Target, an amino acid-binding protein: MGLNVTLLPGRLMICRLGPEAAVPAWSHRGAVQSITRTSDELSIVCAETEVPDDTKAERGWRSFKVEGPLDLSLTGILASLAGPLADARVNIFAISTYDTDYLLVKEDMVVKAAEVLIRSGHRVSGR

Starting nanobody binder (both chains numbered sequentially): QVQLVESGGGLVQPGGSLRLSCAASGFKLGLPFMTWVRQAPGKGPEWIATIFRNGNTLYADSTKGRFTISRDNAKNTLYLQMTSLKPEDTALYYCARYNENSPGSLKFDYRGPGTQVTVSS

Every structure and binding outcome described here is a computational prediction, not a measurement.

## Mutant 1

With T50S + L58W + Y98W, the binder's predicted affinity for the target falls sharply. In the starting design, binder Thr50 and Tyr98 both rest against the target helix at Val111, while Leu58 lies on the strand residues Leu7, Val124 and Ser125. The mutant has no reliable pose, so crowding by the two tryptophans is only a possible cause.

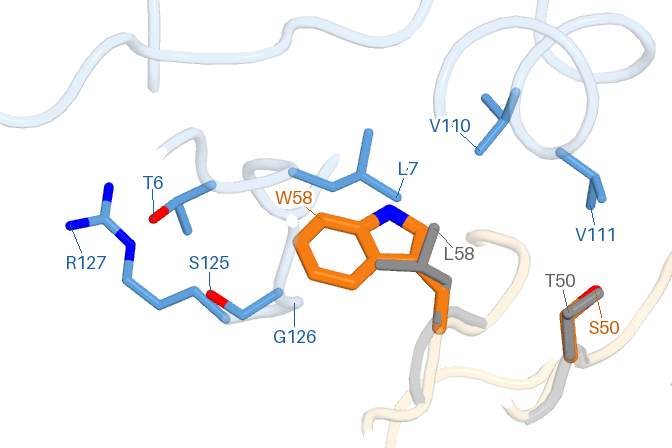
L58W and T50S, overlaid on the earlier pose near target Leu7, Val111 and Ser125, with old side chains gray, new ones orange and target residues blue. Here and below, any dashes link polar atoms that lie close in one sampled model; the text counts only contacts that most of the models share.

## Mutant 2

The binder is modified through F52L + N56L + Y98V + E100N, and its predicted affinity drops steeply. In the parent sequence, Phe52 covers target Ala114, Ile118 and Val124, Asn56 hydrogen-bonds to the Val124 backbone, and Glu100 only grazes the target. Shrinking both Phe52 and Tyr98 may remove too much helix packing, but the mutant cannot be placed with confidence.

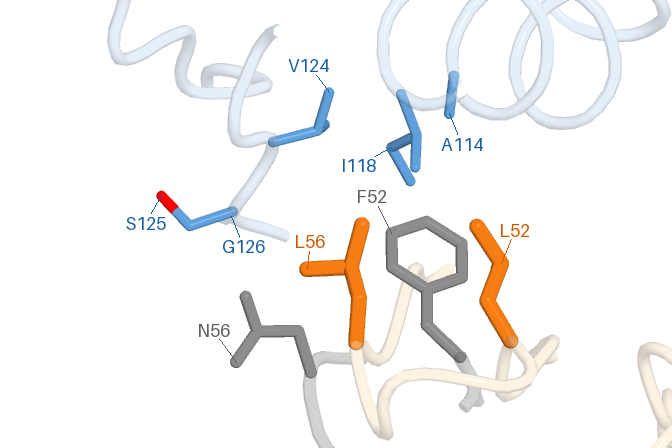
N56L and F52L beside target Ala114, Ile118, Val124 and Ser125.

## Mutant 3

Per the model, T50K + Y59Q + Y98E probably lowers affinity greatly. Binder Thr50 and Tyr98 both contact target Val111, and burying charges against that nonpolar side chain is plausibly costly. Binder Tyr59 bonds to target Arg62 through its backbone, which glutamine could also do, though no dependable pose emerges to check this.

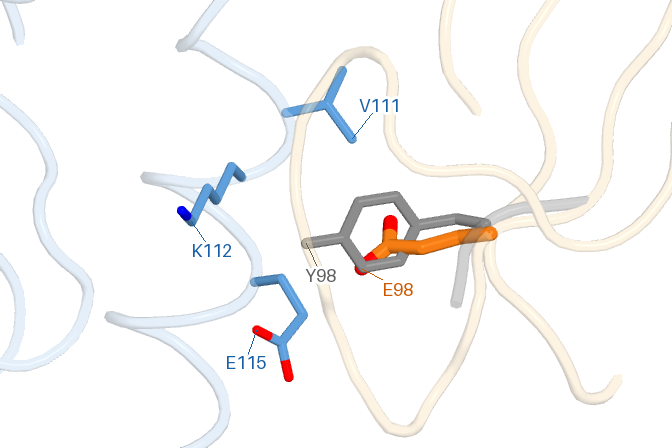
Y98E, overlaid on the earlier pose beside target Val111, Lys112 and Glu115.

## Mutant 4

With N56L + E100S, predicted affinity rises. In CDR2, Leu56 trades asparagine's hydrogen bond for packing against target Val124 and Ser125. In CDR3, Ser100 gains a backbone hydrogen bond to target Lys112, and a negative charge leaves the vicinity of target Glu115. Binder Phe52 picks up target Val111, although Phe33, Phe52 and Leu58 lose some contact with target Ile118 or Val124. Either substitution could account for the gain, and both enter the parent sequence.

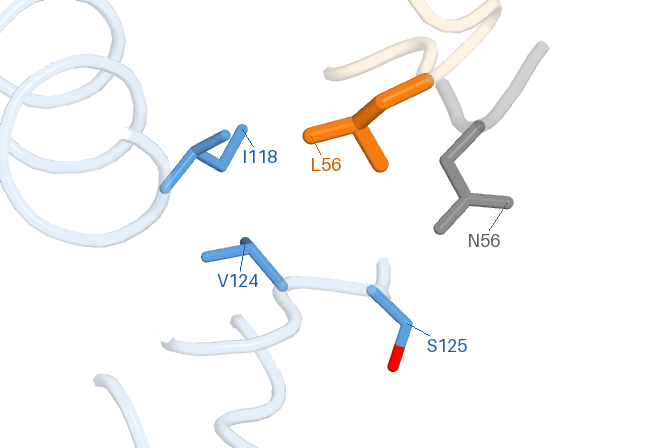
N56L beside target Ile118, Val124 and Ser125.

## Mutant 5

CDR3 is modified through S102E + G104I, and computed affinity falls far below that of the parent sequence. Binder Ser102 and Gly104 only brush the target around Met109 and Lys112. No credible pose is found for the mutant, perhaps because branched isoleucine cannot fit the space or adopt the loop shape available to glycine.

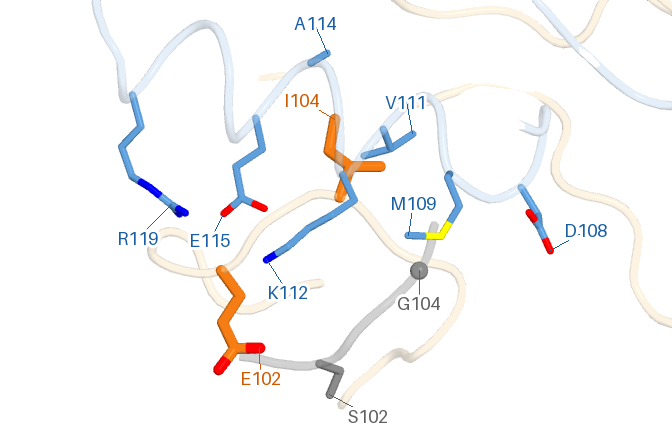
G104I and S102E, overlaid on the earlier pose near target Asp108, Met109, Lys112 and Glu115.

## Mutant 6

Per the model, L56R + S105T probably weakens binding severely. In the parent sequence, Ser105 sits against target Asp108 and hydrogen-bonds to its backbone. Threonine's extra methyl group may crowd that spot, while arginine puts a long, charged chain where Leu56 meets target Val124. Without a trustworthy pose, neither explanation can be checked.

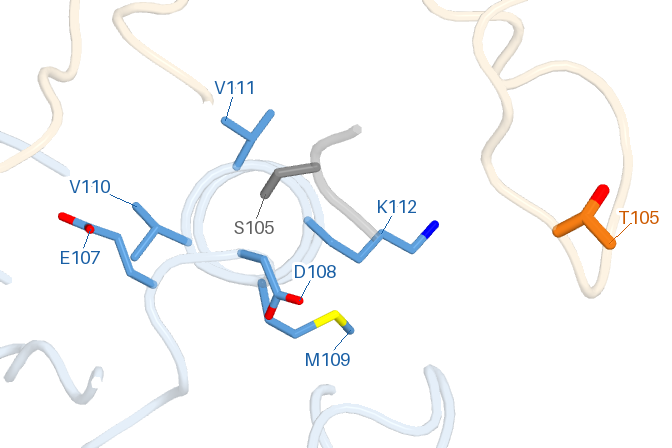
S105T, overlaid on the earlier pose along target Glu107 to Lys112.

## Mutant 7

With F52L + S102A + S105G, modelled affinity falls. Binder Phe52 spans target Val111, Ala114 and Ile118, whereas leucine scarcely reaches Ile118. Gly105 loses serine's hydrogen bonds to target Asp108, and Ala102 gives up a faint contact with target Lys112. The lost helix packing and hydrogen bonds are both likely contributors.

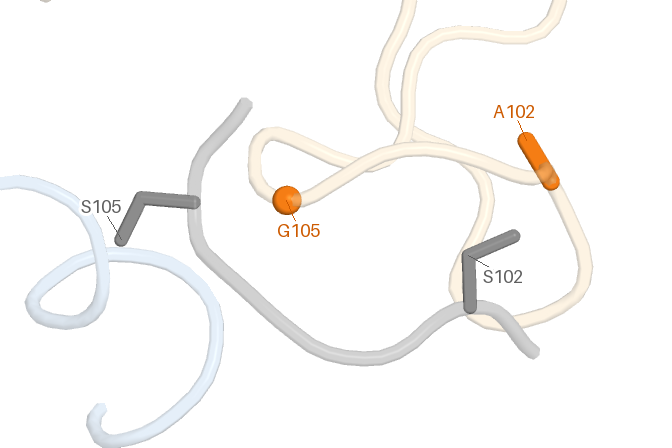
S105G and S102A, with the earlier binder overlaid on the new pose and no target residue close enough to draw.

## Mutant 8

The binder is modified through N54Q + N99D + P103G + S105N, and its predicted affinity rises. Asn105 keeps the backbone-to-backbone bond with target Asp108, bonds to the backbone of Glu107, Val110 and Val111, and packs against Val111. Its amide, both donor and acceptor, seems suited to the exposed backbone where this target loop becomes a helix.

Binder Gln54 and Gly103 touch the target only lightly, Asp99 makes no lasting contact, and Tyr98 stops packing against target Glu115. Asn105 is thus the likeliest contributor, though it is not tested alone. All four substitutions carry forward.

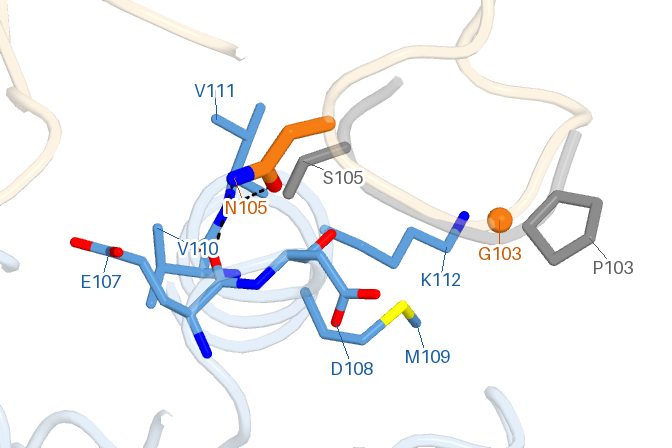
S105N and P103G along target Glu107 to Lys112.

## Mutant 9

Per the model, L31S + P32Y + G104S probably boosts affinity. The two CDR1 positions have no steady contact with the target before or after, and Ser104 skims target Asp108 and Met109 much as glycine does. Binder Tyr98 even loses a hydrogen bond to target Glu115, so the contacts do not explain the gain. All three substitutions join the parent sequence.

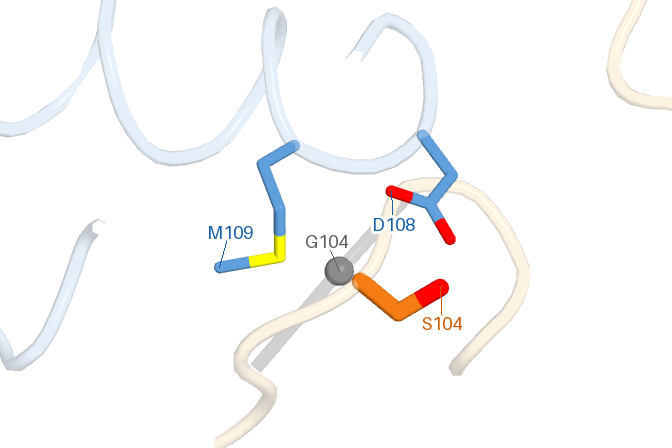
G104S beside target Asp108 and Met109.

## Mutant 10

With F33A + L56D, predicted affinity declines. In CDR1, Phe33 lies against target Val111 and Glu115, and alanine reaches neither. Binder Asp56 gains a salt bridge to target Arg123 and a bond to the Val124 backbone, and neighboring Leu58 packs more widely. These gains apparently fail to offset the missing ring and the contacts that framework Trp47 and Asp61 lose with target Glu107 and Arg11, respectively.

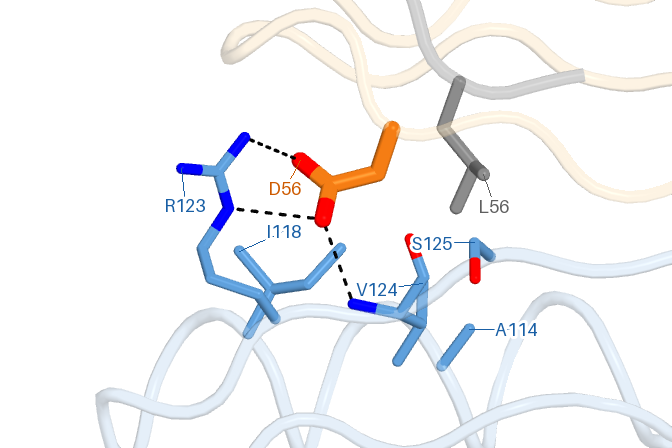
L56D beside target Ile118, Arg123 and Val124.

## Mutant 11

The binder is modified through Y59D + N105L, and its expected affinity drops sharply. Leu105 still packs against target Asp108 and Val111 but makes none of asparagine's hydrogen bonds, suggesting that similar size is not enough here. Binder Asp59 keeps the backbone bond to target Arg62 but loses tyrosine's packing against Arg127, which may also matter.

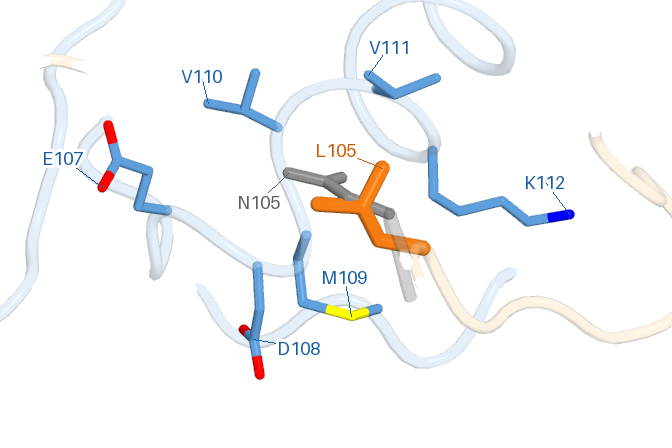
N105L along target Glu107 to Lys112.

## Mutant 12

Per the model, F33A + G103A + S104R + N105E probably lowers affinity by a wide margin. Glu105 loses asparagine's hydrogen bonds, Ala33 hardly reaches the helix, and the pose shifts. Binder Ala103 and Arg104 end up by target Ala88 and Asp87, with Arg104 near the like charge of target Arg89. Binder Trp47 and Tyr59 also lose contacts, and new ones with target Ile118 do not appear to compensate.

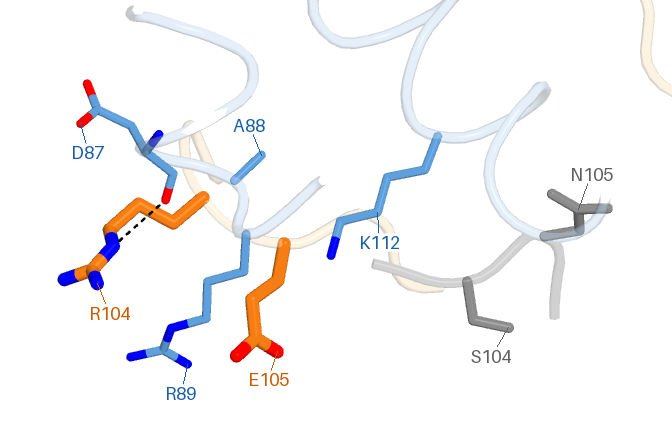
N105E and S104R near target Asp87, Ala88, Arg89 and Lys112, with the earlier binder overlaid on the new pose.

## Mutant 13

With F33P + L56D + S104N + N105S, computed affinity falls. Ser105 retains much of the bonding to the target backbone, though not to Glu107, and Asn104 packs against target Asp108. Binder Asp56 again pairs with target Arg123, while Pro33 only grazes target Glu115. As in mutant 10, losing Phe33 is a plausible cause, but both mutants also carry L56D.

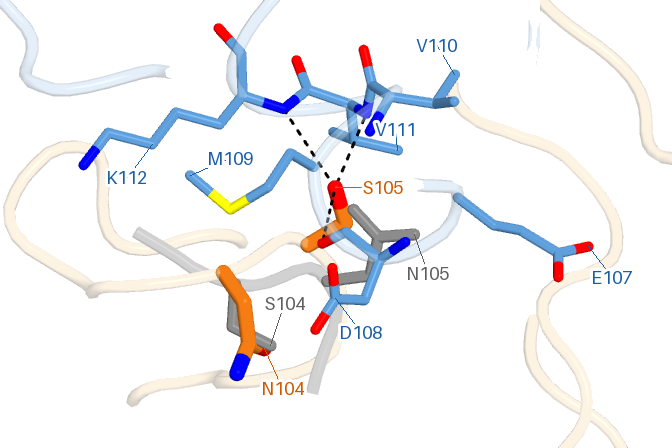
N105S and S104N along target Glu107 to Lys112.

## Mutant 14

The binder is modified through T50Y + L58W + G103D + N105Y, and its predicted affinity falls steeply. Large rings replace binder Thr50 and Asn105, both against target Val111, and Leu58, against target Leu7. Asp103 also brings a negative charge toward target Asp108. Overfilling the interface is a reasonable guess, but the model settles on no clear pose.

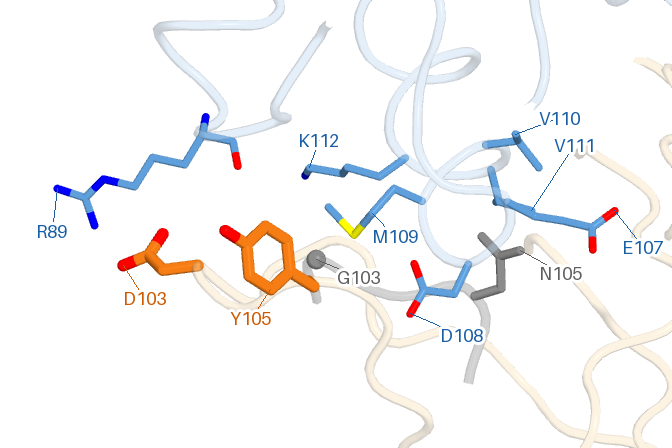
N105Y and G103D, overlaid on the earlier pose near target Arg89 and Glu107 to Lys112.

## Mutant 15

Per the model, L29I + N101D + K107E probably leaves affinity about where it is. Binder position 29 in CDR1 and positions 101 and 107 in CDR3 make no persistent target contact before or after, which may be why even a charge reversal is tolerated. The substitutions are not carried forward.

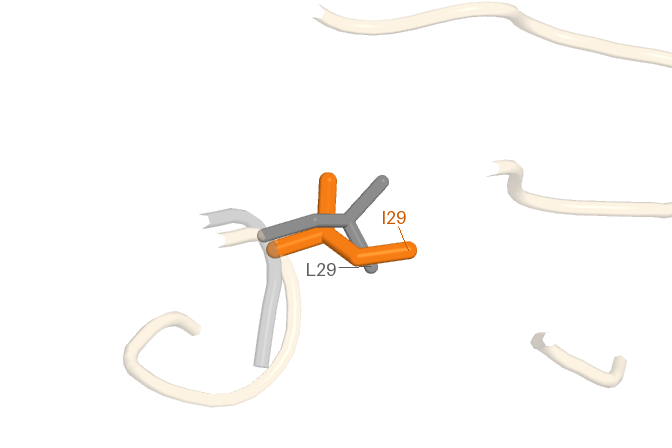
L29I, with no target residue close enough to draw.

## Mutant 16

With L58I + Y98R + S102N + N105D, modelled affinity drops greatly. Ile58 preserves the contact with target Leu7, but Arg98 only skims target Val111 and Asn102 has no steady partner. Asp105 loses asparagine's hydrogen bonds, and binder Ser100 loses its bond to target Lys112. Although shaped like asparagine, aspartate has no side-chain donor and may be repelled by target Glu107 and Asp108.

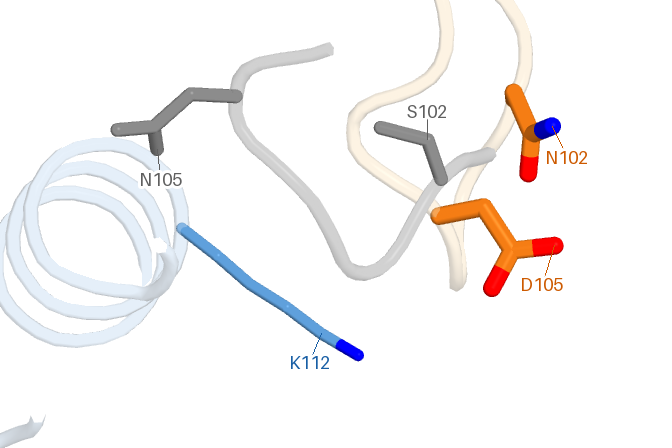
N105D and S102N near target Lys112, with the earlier binder overlaid on the new pose.

## What the target wants

The best design is mutant 9, which carries L31S + P32Y + N54Q + N56L + N99D + E100S + P103G + G104S + S105N. It is predicted to bind far better than the starting design, with a confidently modelled interface.

Final sequence: QVQLVESGGGLVQPGGSLRLSCAASGFKLGSYFMTWVRQAPGKGPEWIATIFRQGLTLYADSTKGRFTISRDNAKNTLYLQMTSLKPEDTALYYCARYDSNSGSNLKFDYRGPGTQVTVSS

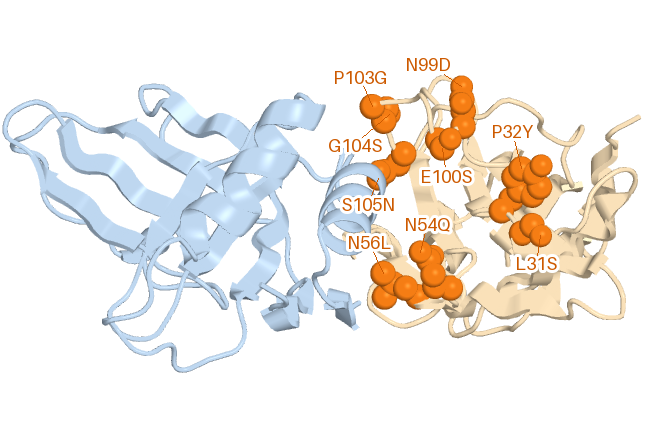
The whole final complex, with the target pale blue, the binder pale orange and side chains that differ from the start as orange spheres.

The predictions favor aromatic cover over the target helix from Val110 to Ile118. Binder Phe33, Trp47, Phe52 and Tyr98 converge on target Val111, together with the compact Thr50. At the start of that helix, they favor a small, neutral hydrogen-bonding residue at binder position 105, with asparagine in the best designs, and Ser100 adds a backbone bond to target Lys112.

On the target strands, they favor medium-sized nonpolar side chains, with binder Leu56 on Val124 and Ser125 and binder Leu58 on Leu7. Binder Tyr59 and Asp61 complete the interface with hydrogen bonds around target Gly10, Arg11 and Arg62.

The predictions disfavor mutants that remove the rings at binder positions 33, 52, 59 or 98, put large rings at 50 or 58, bring charge against target Val111, or make position 105 acidic, nonpolar or bulky. An added salt bridge does not by itself signal better predicted binding. Because every mutant combines substitutions, these preferences for single positions remain inferences.